Interviewer: What is the target?

Designer: A protein from Bacillales that contains a CDI immunity protein domain.

Interviewer: Here is its sequence: MEDKERKLIKYFYHHMGDSNFLRILKSYAKGEGYGTEYARFLFADYYEEWEEDYFGKEGIAYYFDRPAVEEDEEIILDYPTFFRYLKEDCLGYLEKYPQDQSEVEVQLERIKKRFNIQEL

And the starting design, a 68-residue minibinder: MTYRERRILKLLRLALIFPGNEEILRAIVRYATESDEAREAREAAELQRWREWLASPEGIAASSAASS

Predicted structure:
Amino acid sequence: MEDKERKLIKYFYHHMGDSNFLRILKSYAKGEGYGTEYARFLFADYYEEWEEDYFGKEGIAYYFDRPAVEEDEEIILDYPTFFRYLKEDCLGYLEKYPQDQSEVEVQLERIKKRFNIQEL
Amino acid sequence: MTYRERRILKLLRLALIFPGNEEILRAIVRYATESDEAREAREAAELQRWREWLASPEGIAASSAASS
């Protein structure tokens, strides 16, 4: 379960491409959704409780549509898991683009603060 | 409801969620106007890109780490 989640989240950044990585971080820090026709994310506060897609008061949902993946997929993460995966994917990005280290660090702190993330 | 109609309805909803995303609007027009043959070829190519990622070093690493 977590194995499939982690793979699809890695694929999300591949699908969006490196040119969008910093924009994605800025969207996370603002608590705003972002995406393409085939893949996107939305934060829980986008939905009202009466909406079909409501998944709770907190968290982030990623949606992937066929044919960009084999079958339509939905991954819902709590904020600690979201942030743990994000830090790992930021390391991968910075391996290719070390010049962006300061911007990535700034956005990670904004994200941690916005979602009140406790690292254990 | 046909596959094409389901895609168009989903894309219409996405256009409301992400106003100003012209690529989503262009995708709606594309699904409404292209032939079934052109759509099938385009979607097969998209699926092939996913399968190529799974076979790439990045995709293999993601699957192998997840398997342990």

Where does it sit?

Designer: The binder's first two helices meet the target's strands and loops around E37 and R40. Its third lies along the acidic loop from target D65 to E70 and reaches the helix bearing K7 and Y11. All structures and binding effects here are predicted by computation, not measured. Each mutant is compared with its parent, the best design so far.

Interviewer: Take binder mutations K10→S and E43→D. K10 forms salt bridges with target D65 and D72, near the positive R40, and E43 rests on P67.

Designer: Computed binding goes down. D43 still reaches P67, but S10 has no steady partner. Losing a positive charge beside two aspartates is the likely cost.

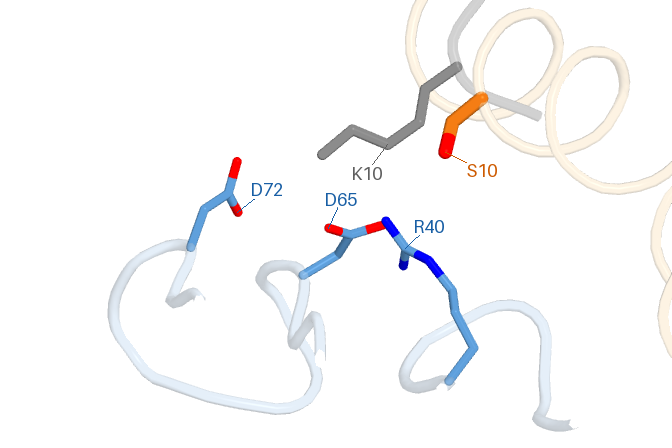
K10→S near target R40, D65 and D72, with the old side chain gray, the new one orange and target residues blue. Throughout, dashed lines are the polar contacts of just the one model drawn; the text counts only contacts that most of the models share.

Interviewer: What about R42→E with S63→D? R42 hydrogen-bonds to target Y38, and S63 grazes K7.

Designer: The pair is predicted to impair binding. D63 gains a salt bridge to target K7, but E42 lets go of Y38, which may matter more.

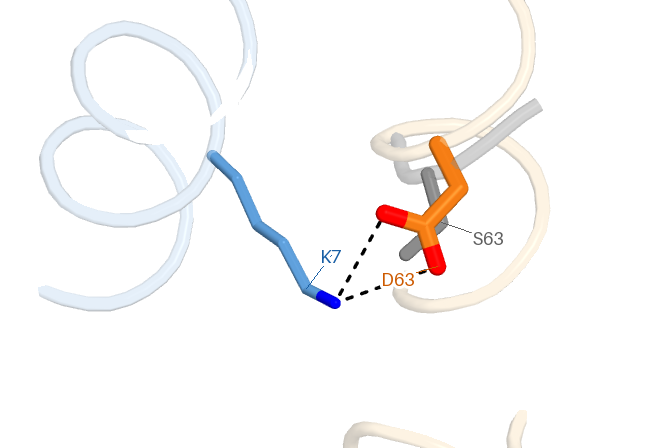
S63→D beside target K7.

Interviewer: R13→Q and R42→W replace the arginines that engage target D53 and Y38.

Designer: That mutant comes out far behind in the prediction. W42 lies against Y38 without the hydrogen bond, Q13 loses the salt bridge, and binder E46 slips off Y38 and A68. Either lost polar link could be responsible.

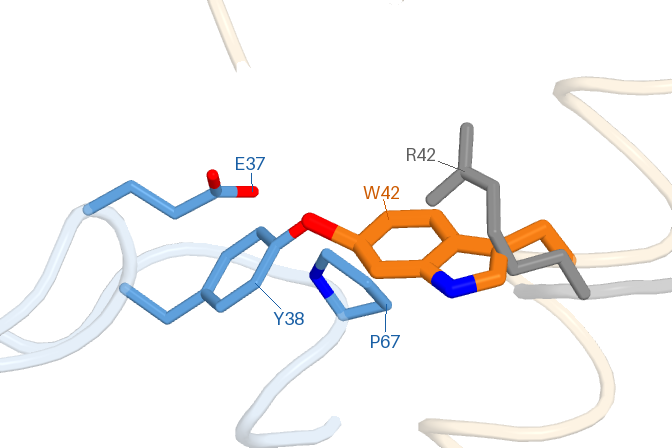
R42→W with target E37, Y38 and P67.

Interviewer: And W50→Y with A66→V? W50 sits against target L8, Y11, A68 and V69, and A66 against D3.

Designer: The calculation favors it, so it becomes the parent. Y50 trades L8 for E70, while V66 has no lasting contact. Tyrosine may suit a greasy patch with an acidic rim, though the two mutations aren't separated.

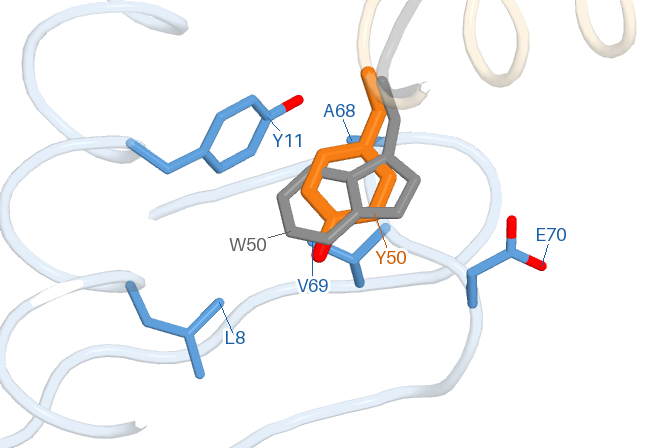
W50→Y among target L8, Y11, A68, V69 and E70.

Interviewer: I24→L changes a residue that brushes target T36 and E37, and Y50→F removes that tyrosine's hydroxyl.

Designer: This is expected to be a weaker binder. L24 settles against E37 and F50 keeps the same neighbors, while binder K10 loses its bridge to D72. The hydroxyl may be useful near E70.

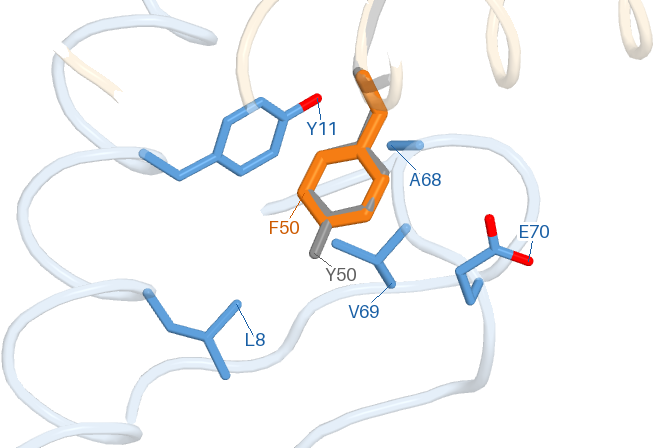
Y50→F among target L8, Y11, A68, V69 and E70.

Interviewer: Now L14→I and E23→Y. L14 leans on target R40, and E23 touches T36, close to the like charge of E37.

Designer: Computed binding is about unchanged, so the parent stays. I14 still meets R40, and Y23 touches T36 and hydrogen-bonds to N20. A gain at one position could be masking a loss at the other.

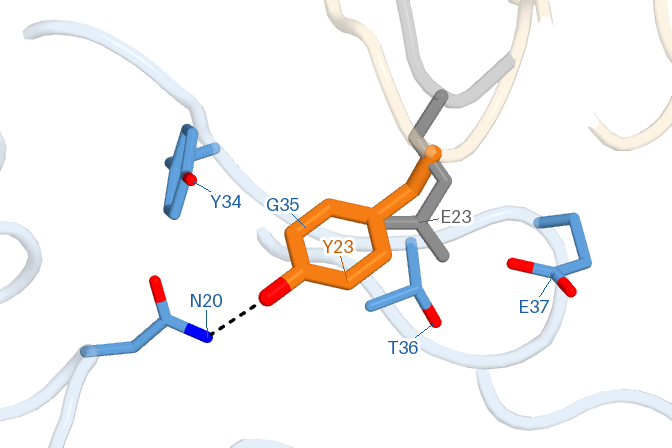
E23→Y with target N20, Y34, G35, T36 and E37.

Interviewer: How about E43→Q, at target P67, with R51→M, where the arginine pairs with E70?

Designer: It is strongly disfavored by the calculation. Both new residues keep those neighbors, but methionine offers E70 neither charge nor a good hydrogen bond, a plausible cost. Binder K10 also parts from D72.

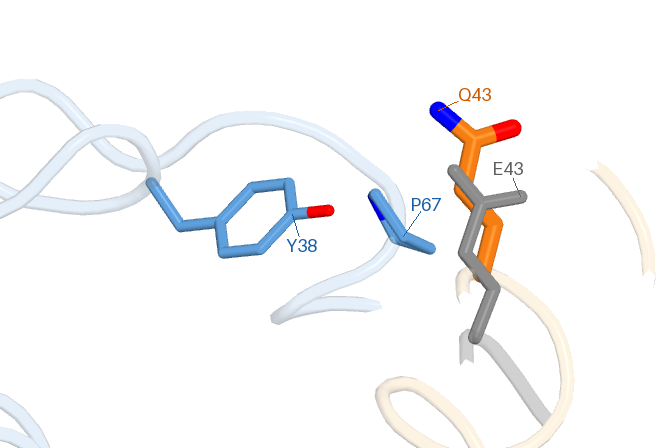
E43→Q near target Y38 and P67.

Interviewer: Suppose E23→Y comes with R51→Y, replacing the glutamate near target E37 and the arginine bridging to E70.

Designer: Together they are predicted to improve binding, and both carry forward. Y23 hydrogen-bonds to target N20, and Y51 packs on E70 and hydrogen-bonds to it. Removing a repulsion while keeping a polar partner for E70 probably helps, even though binder K10 loses D72.

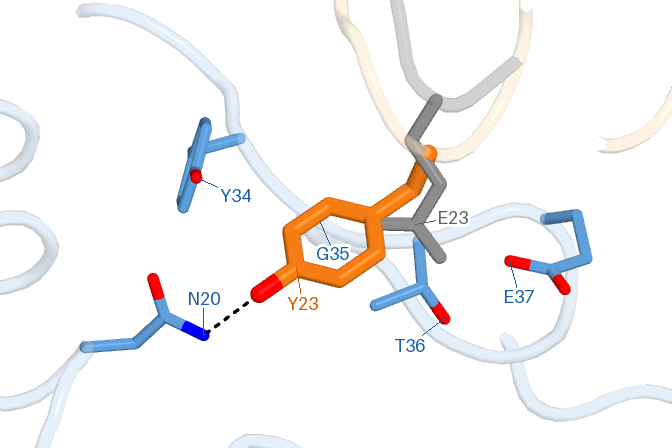
E23→Y beside target N20, T36 and E37.

Interviewer: Then L14→I, against target R40, with E52→A, which has no regular target partner?

Designer: Computed binding drops sharply. I14 stays on R40 and A52 remains out of contact, so the contacts don't explain it. Isoleucine's branching near the backbone may fit this helix less well.

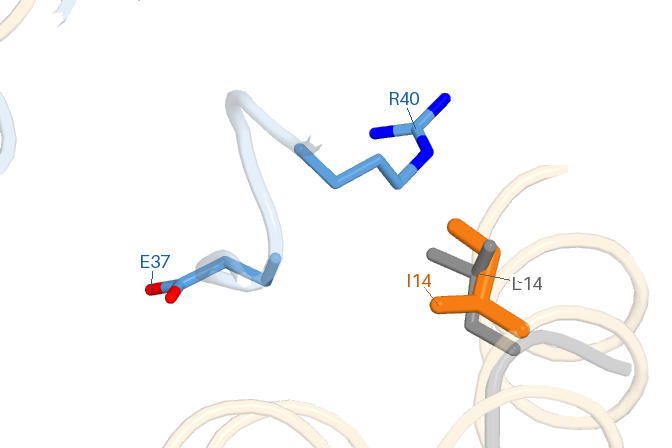
L14→I near target E37 and R40.

Interviewer: K10→R and L14→F enlarge the residues touching target D65 and R40.

Designer: That is expected to be a much weaker binder. R10 keeps the D65 bridge and F14 meets R40, but binder Y31 loses its hydrogen bond to Y38. The extra bulk may shift the neighboring helix.

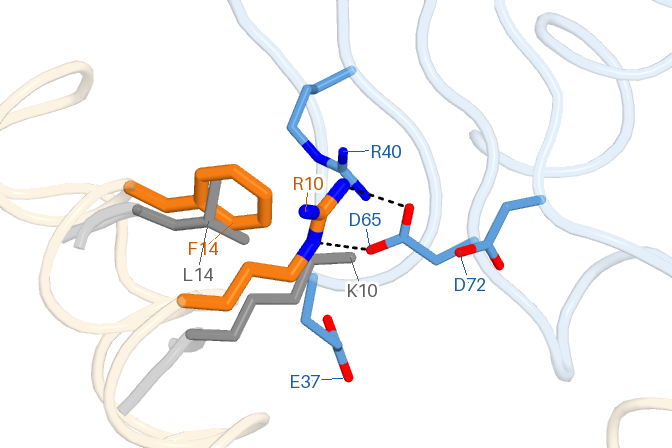
K10→R and L14→F with target E37, R40, D65 and D72.

Interviewer: What of L14→I with V66→A? In this parent, L14 touches target R40 and V66 touches D3.

Designer: The prediction puts it far behind. I14 keeps R40 and A66 touches D3 and R6, yet binder Y23 loses both N20 and T36. That suggests a shift in how the binder sits.

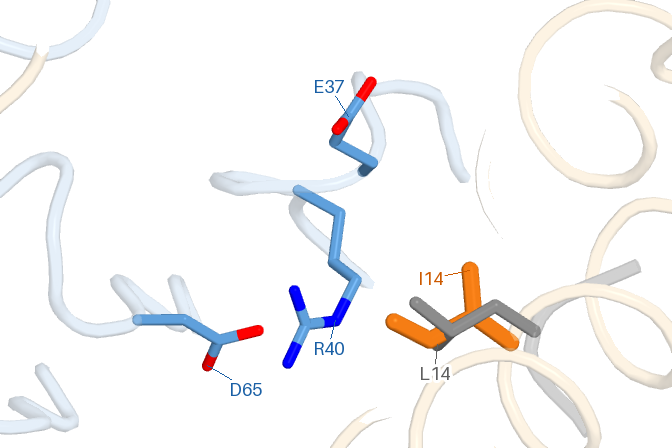
L14→I with target E37, R40 and D65.

Interviewer: And L14→I, again at target R40, with V29→E, which makes no steady contact?

Designer: Computed binding falls. I14 holds R40 and E29 finds no partner. Isoleucine is a shared suspect in these losses, and its neutral result may reflect compensation by Y23, but it never appears alone.

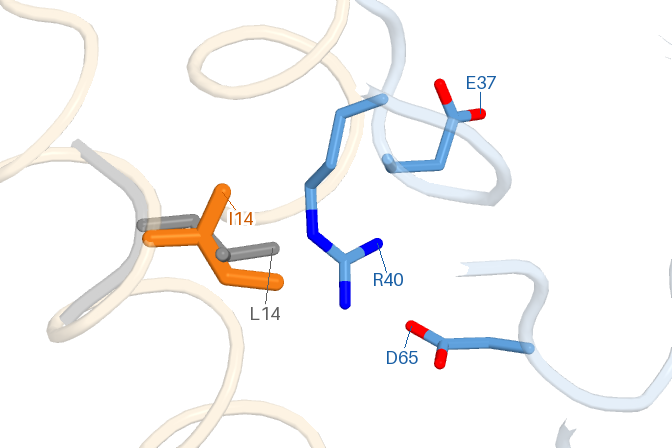
L14→I beside target E37, R40 and D65.

Interviewer: Consider R39→M and S63→G. R39 has no consistent target contact, and S63 only skims K7.

Designer: This mutant comes out ahead in the prediction and is the new parent. M39 has no steady contact either, and G63 just brushes target D3 and K7. The contacts leave the gain unexplained.

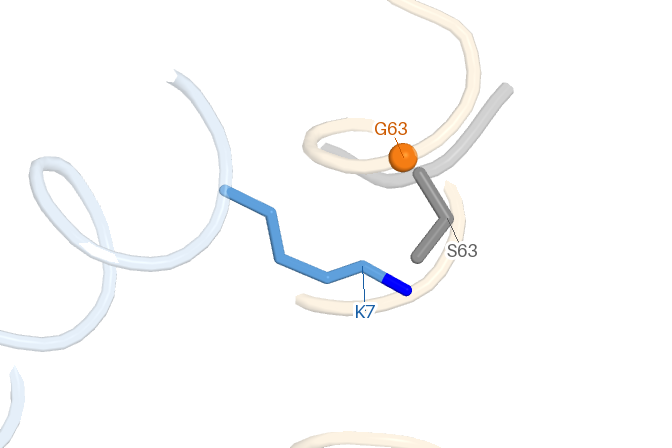
S63→G near target K7.

Interviewer: What happens with R7→A and R30→M? R7 bridges to target D65 and hydrogen-bonds to the R66 backbone, and R30 bridges to E37.

Designer: Predicted binding barely moves, and the parent stands. Neither replacement holds on to the target, so these bridges seem dispensable, perhaps because water competes for the charges.

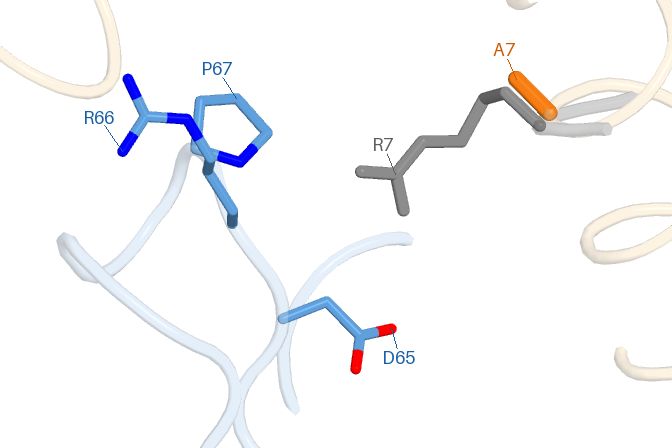
R7→A with target D65, R66 and P67.

Interviewer: K10→M and N21→S alter the salt bridge to target D65 and a hydrogen bond to the G35 backbone.

Designer: They are predicted to impair binding greatly. M10 only grazes E37 and D65, and S21 hardly reaches G35. As with serine, an uncharged position 10 may be costly, though the lost backbone bond could matter too.

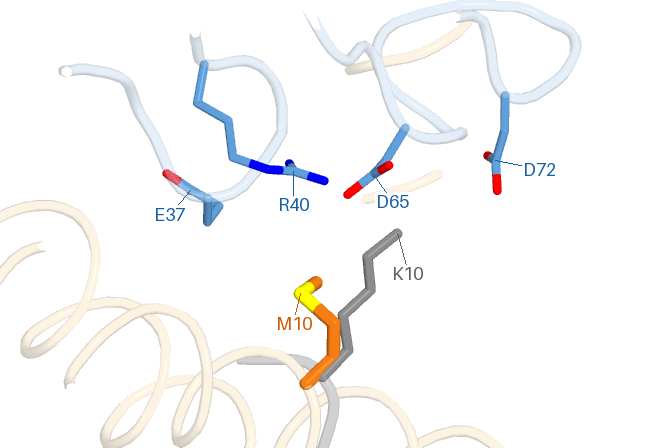
K10→M among target E37, R40, D65 and D72.

Interviewer: How about L47→M with Y51→K? L47 packs on target P67 and E70, with a backbone hydrogen bond to P67, and Y51 bonds to E70.

Designer: The calculation rates it level with the parent, so neither is kept. M47 retains those contacts and adds R66 and V69, while K51 forms a salt bridge with E70. That glutamate seems to accept several polar partners.

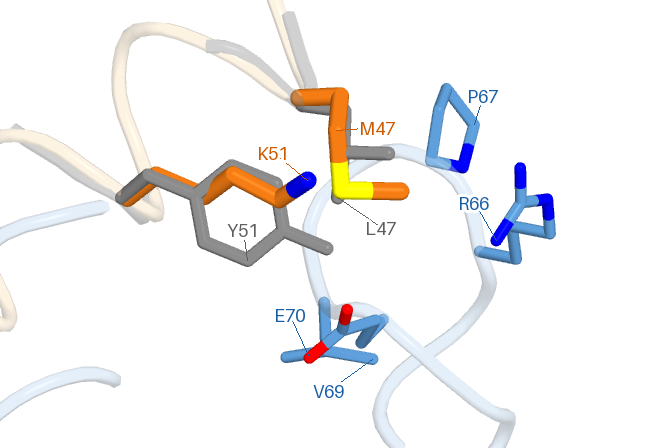
L47→M and Y51→K along target R66, P67, V69 and E70.

Interviewer: Take Y50→R and S67→L. Y50 lies on target Y11, A68 and V69, and S67 scarcely meets D3.

Designer: Computed binding stays about the same, as does the parent. R50 keeps that packing and bridges to E70, while binder Y51 loses its bond there and L67 has no steady contact. Arginine's long stem and polar tip may stand in for tyrosine.

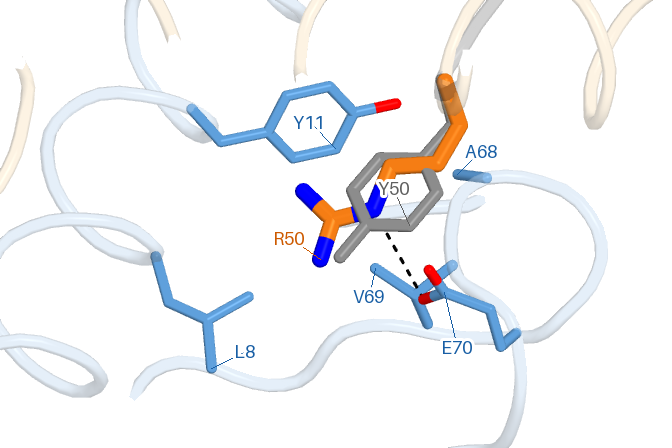
Y50→R among target L8, Y11, A68, V69 and E70.

Interviewer: And Y23→D with Y50→F? Y23 engages target N20 and T36, and Y50 covers Y11, A68 and V69.

Designer: The mutant is disfavored by the calculation. F50 packs as before, but D23 loses N20, barely reaches T36 and returns an acid to the vicinity of E37. Either that or the missing hydroxyl at 50 could explain it.

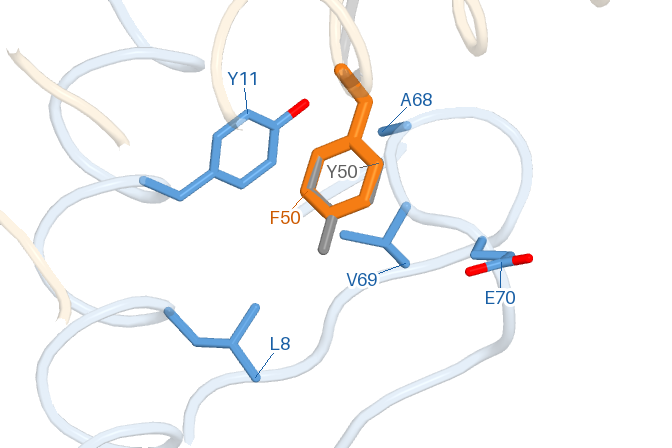
Y50→F with target L8, Y11, A68, V69 and E70.

Interviewer: Which design is best overall?

Designer: The one carrying E23→Y, R39→M, W50→Y, R51→Y, S63→G and A66→V. It is predicted to bind far better than the start, with a confidently modelled interface.

Its sequence is: MTYRERRILKLLRLALIFPGNEYILRAIVRYATESDEAMEAREAAELQRYYEWLASPEGIAAGSAVSS

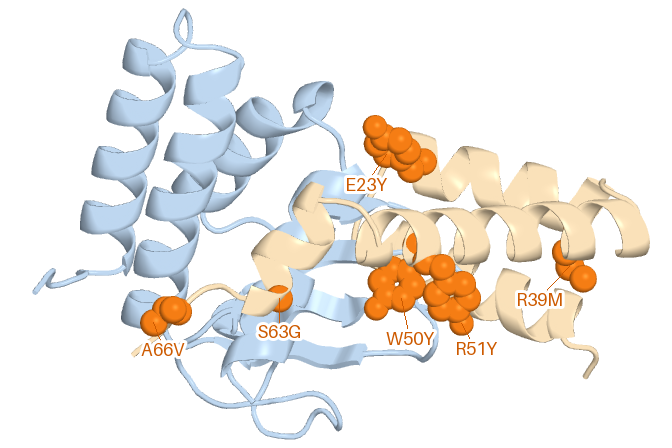
The final complex, with the target pale blue, the binder pale orange and the side chains that differ from the start as orange spheres.

Interviewer: So what does this target want from a binder?

Designer: Since the mutations come in pairs, single positions are inferences. The predictions favor side chains that both pack and offer a polar tip: tyrosine at binder 23 for target N20 and T36, tyrosine or arginine at 50 over Y11, A68 and V69, and tyrosine or lysine at 51 for E70. They favor keeping lysine at 10 for D65, leucine at 14 for R40, asparagine at 21 for the G35 backbone, and arginine at 42 for Y38.

Binder I17, F18 and W53 supply hydrophobic packing that no mutant tests, and position 47 takes leucine or methionine against P67. The binder's R7 and R30 salt bridges look optional.

The predictions argue against an acid at 23 or 42, an uncharged residue at 10, isoleucine at 14, extra bulk at 10 and 14 together, and purely nonpolar side chains at 50 or 51, beside the target's acidic loop.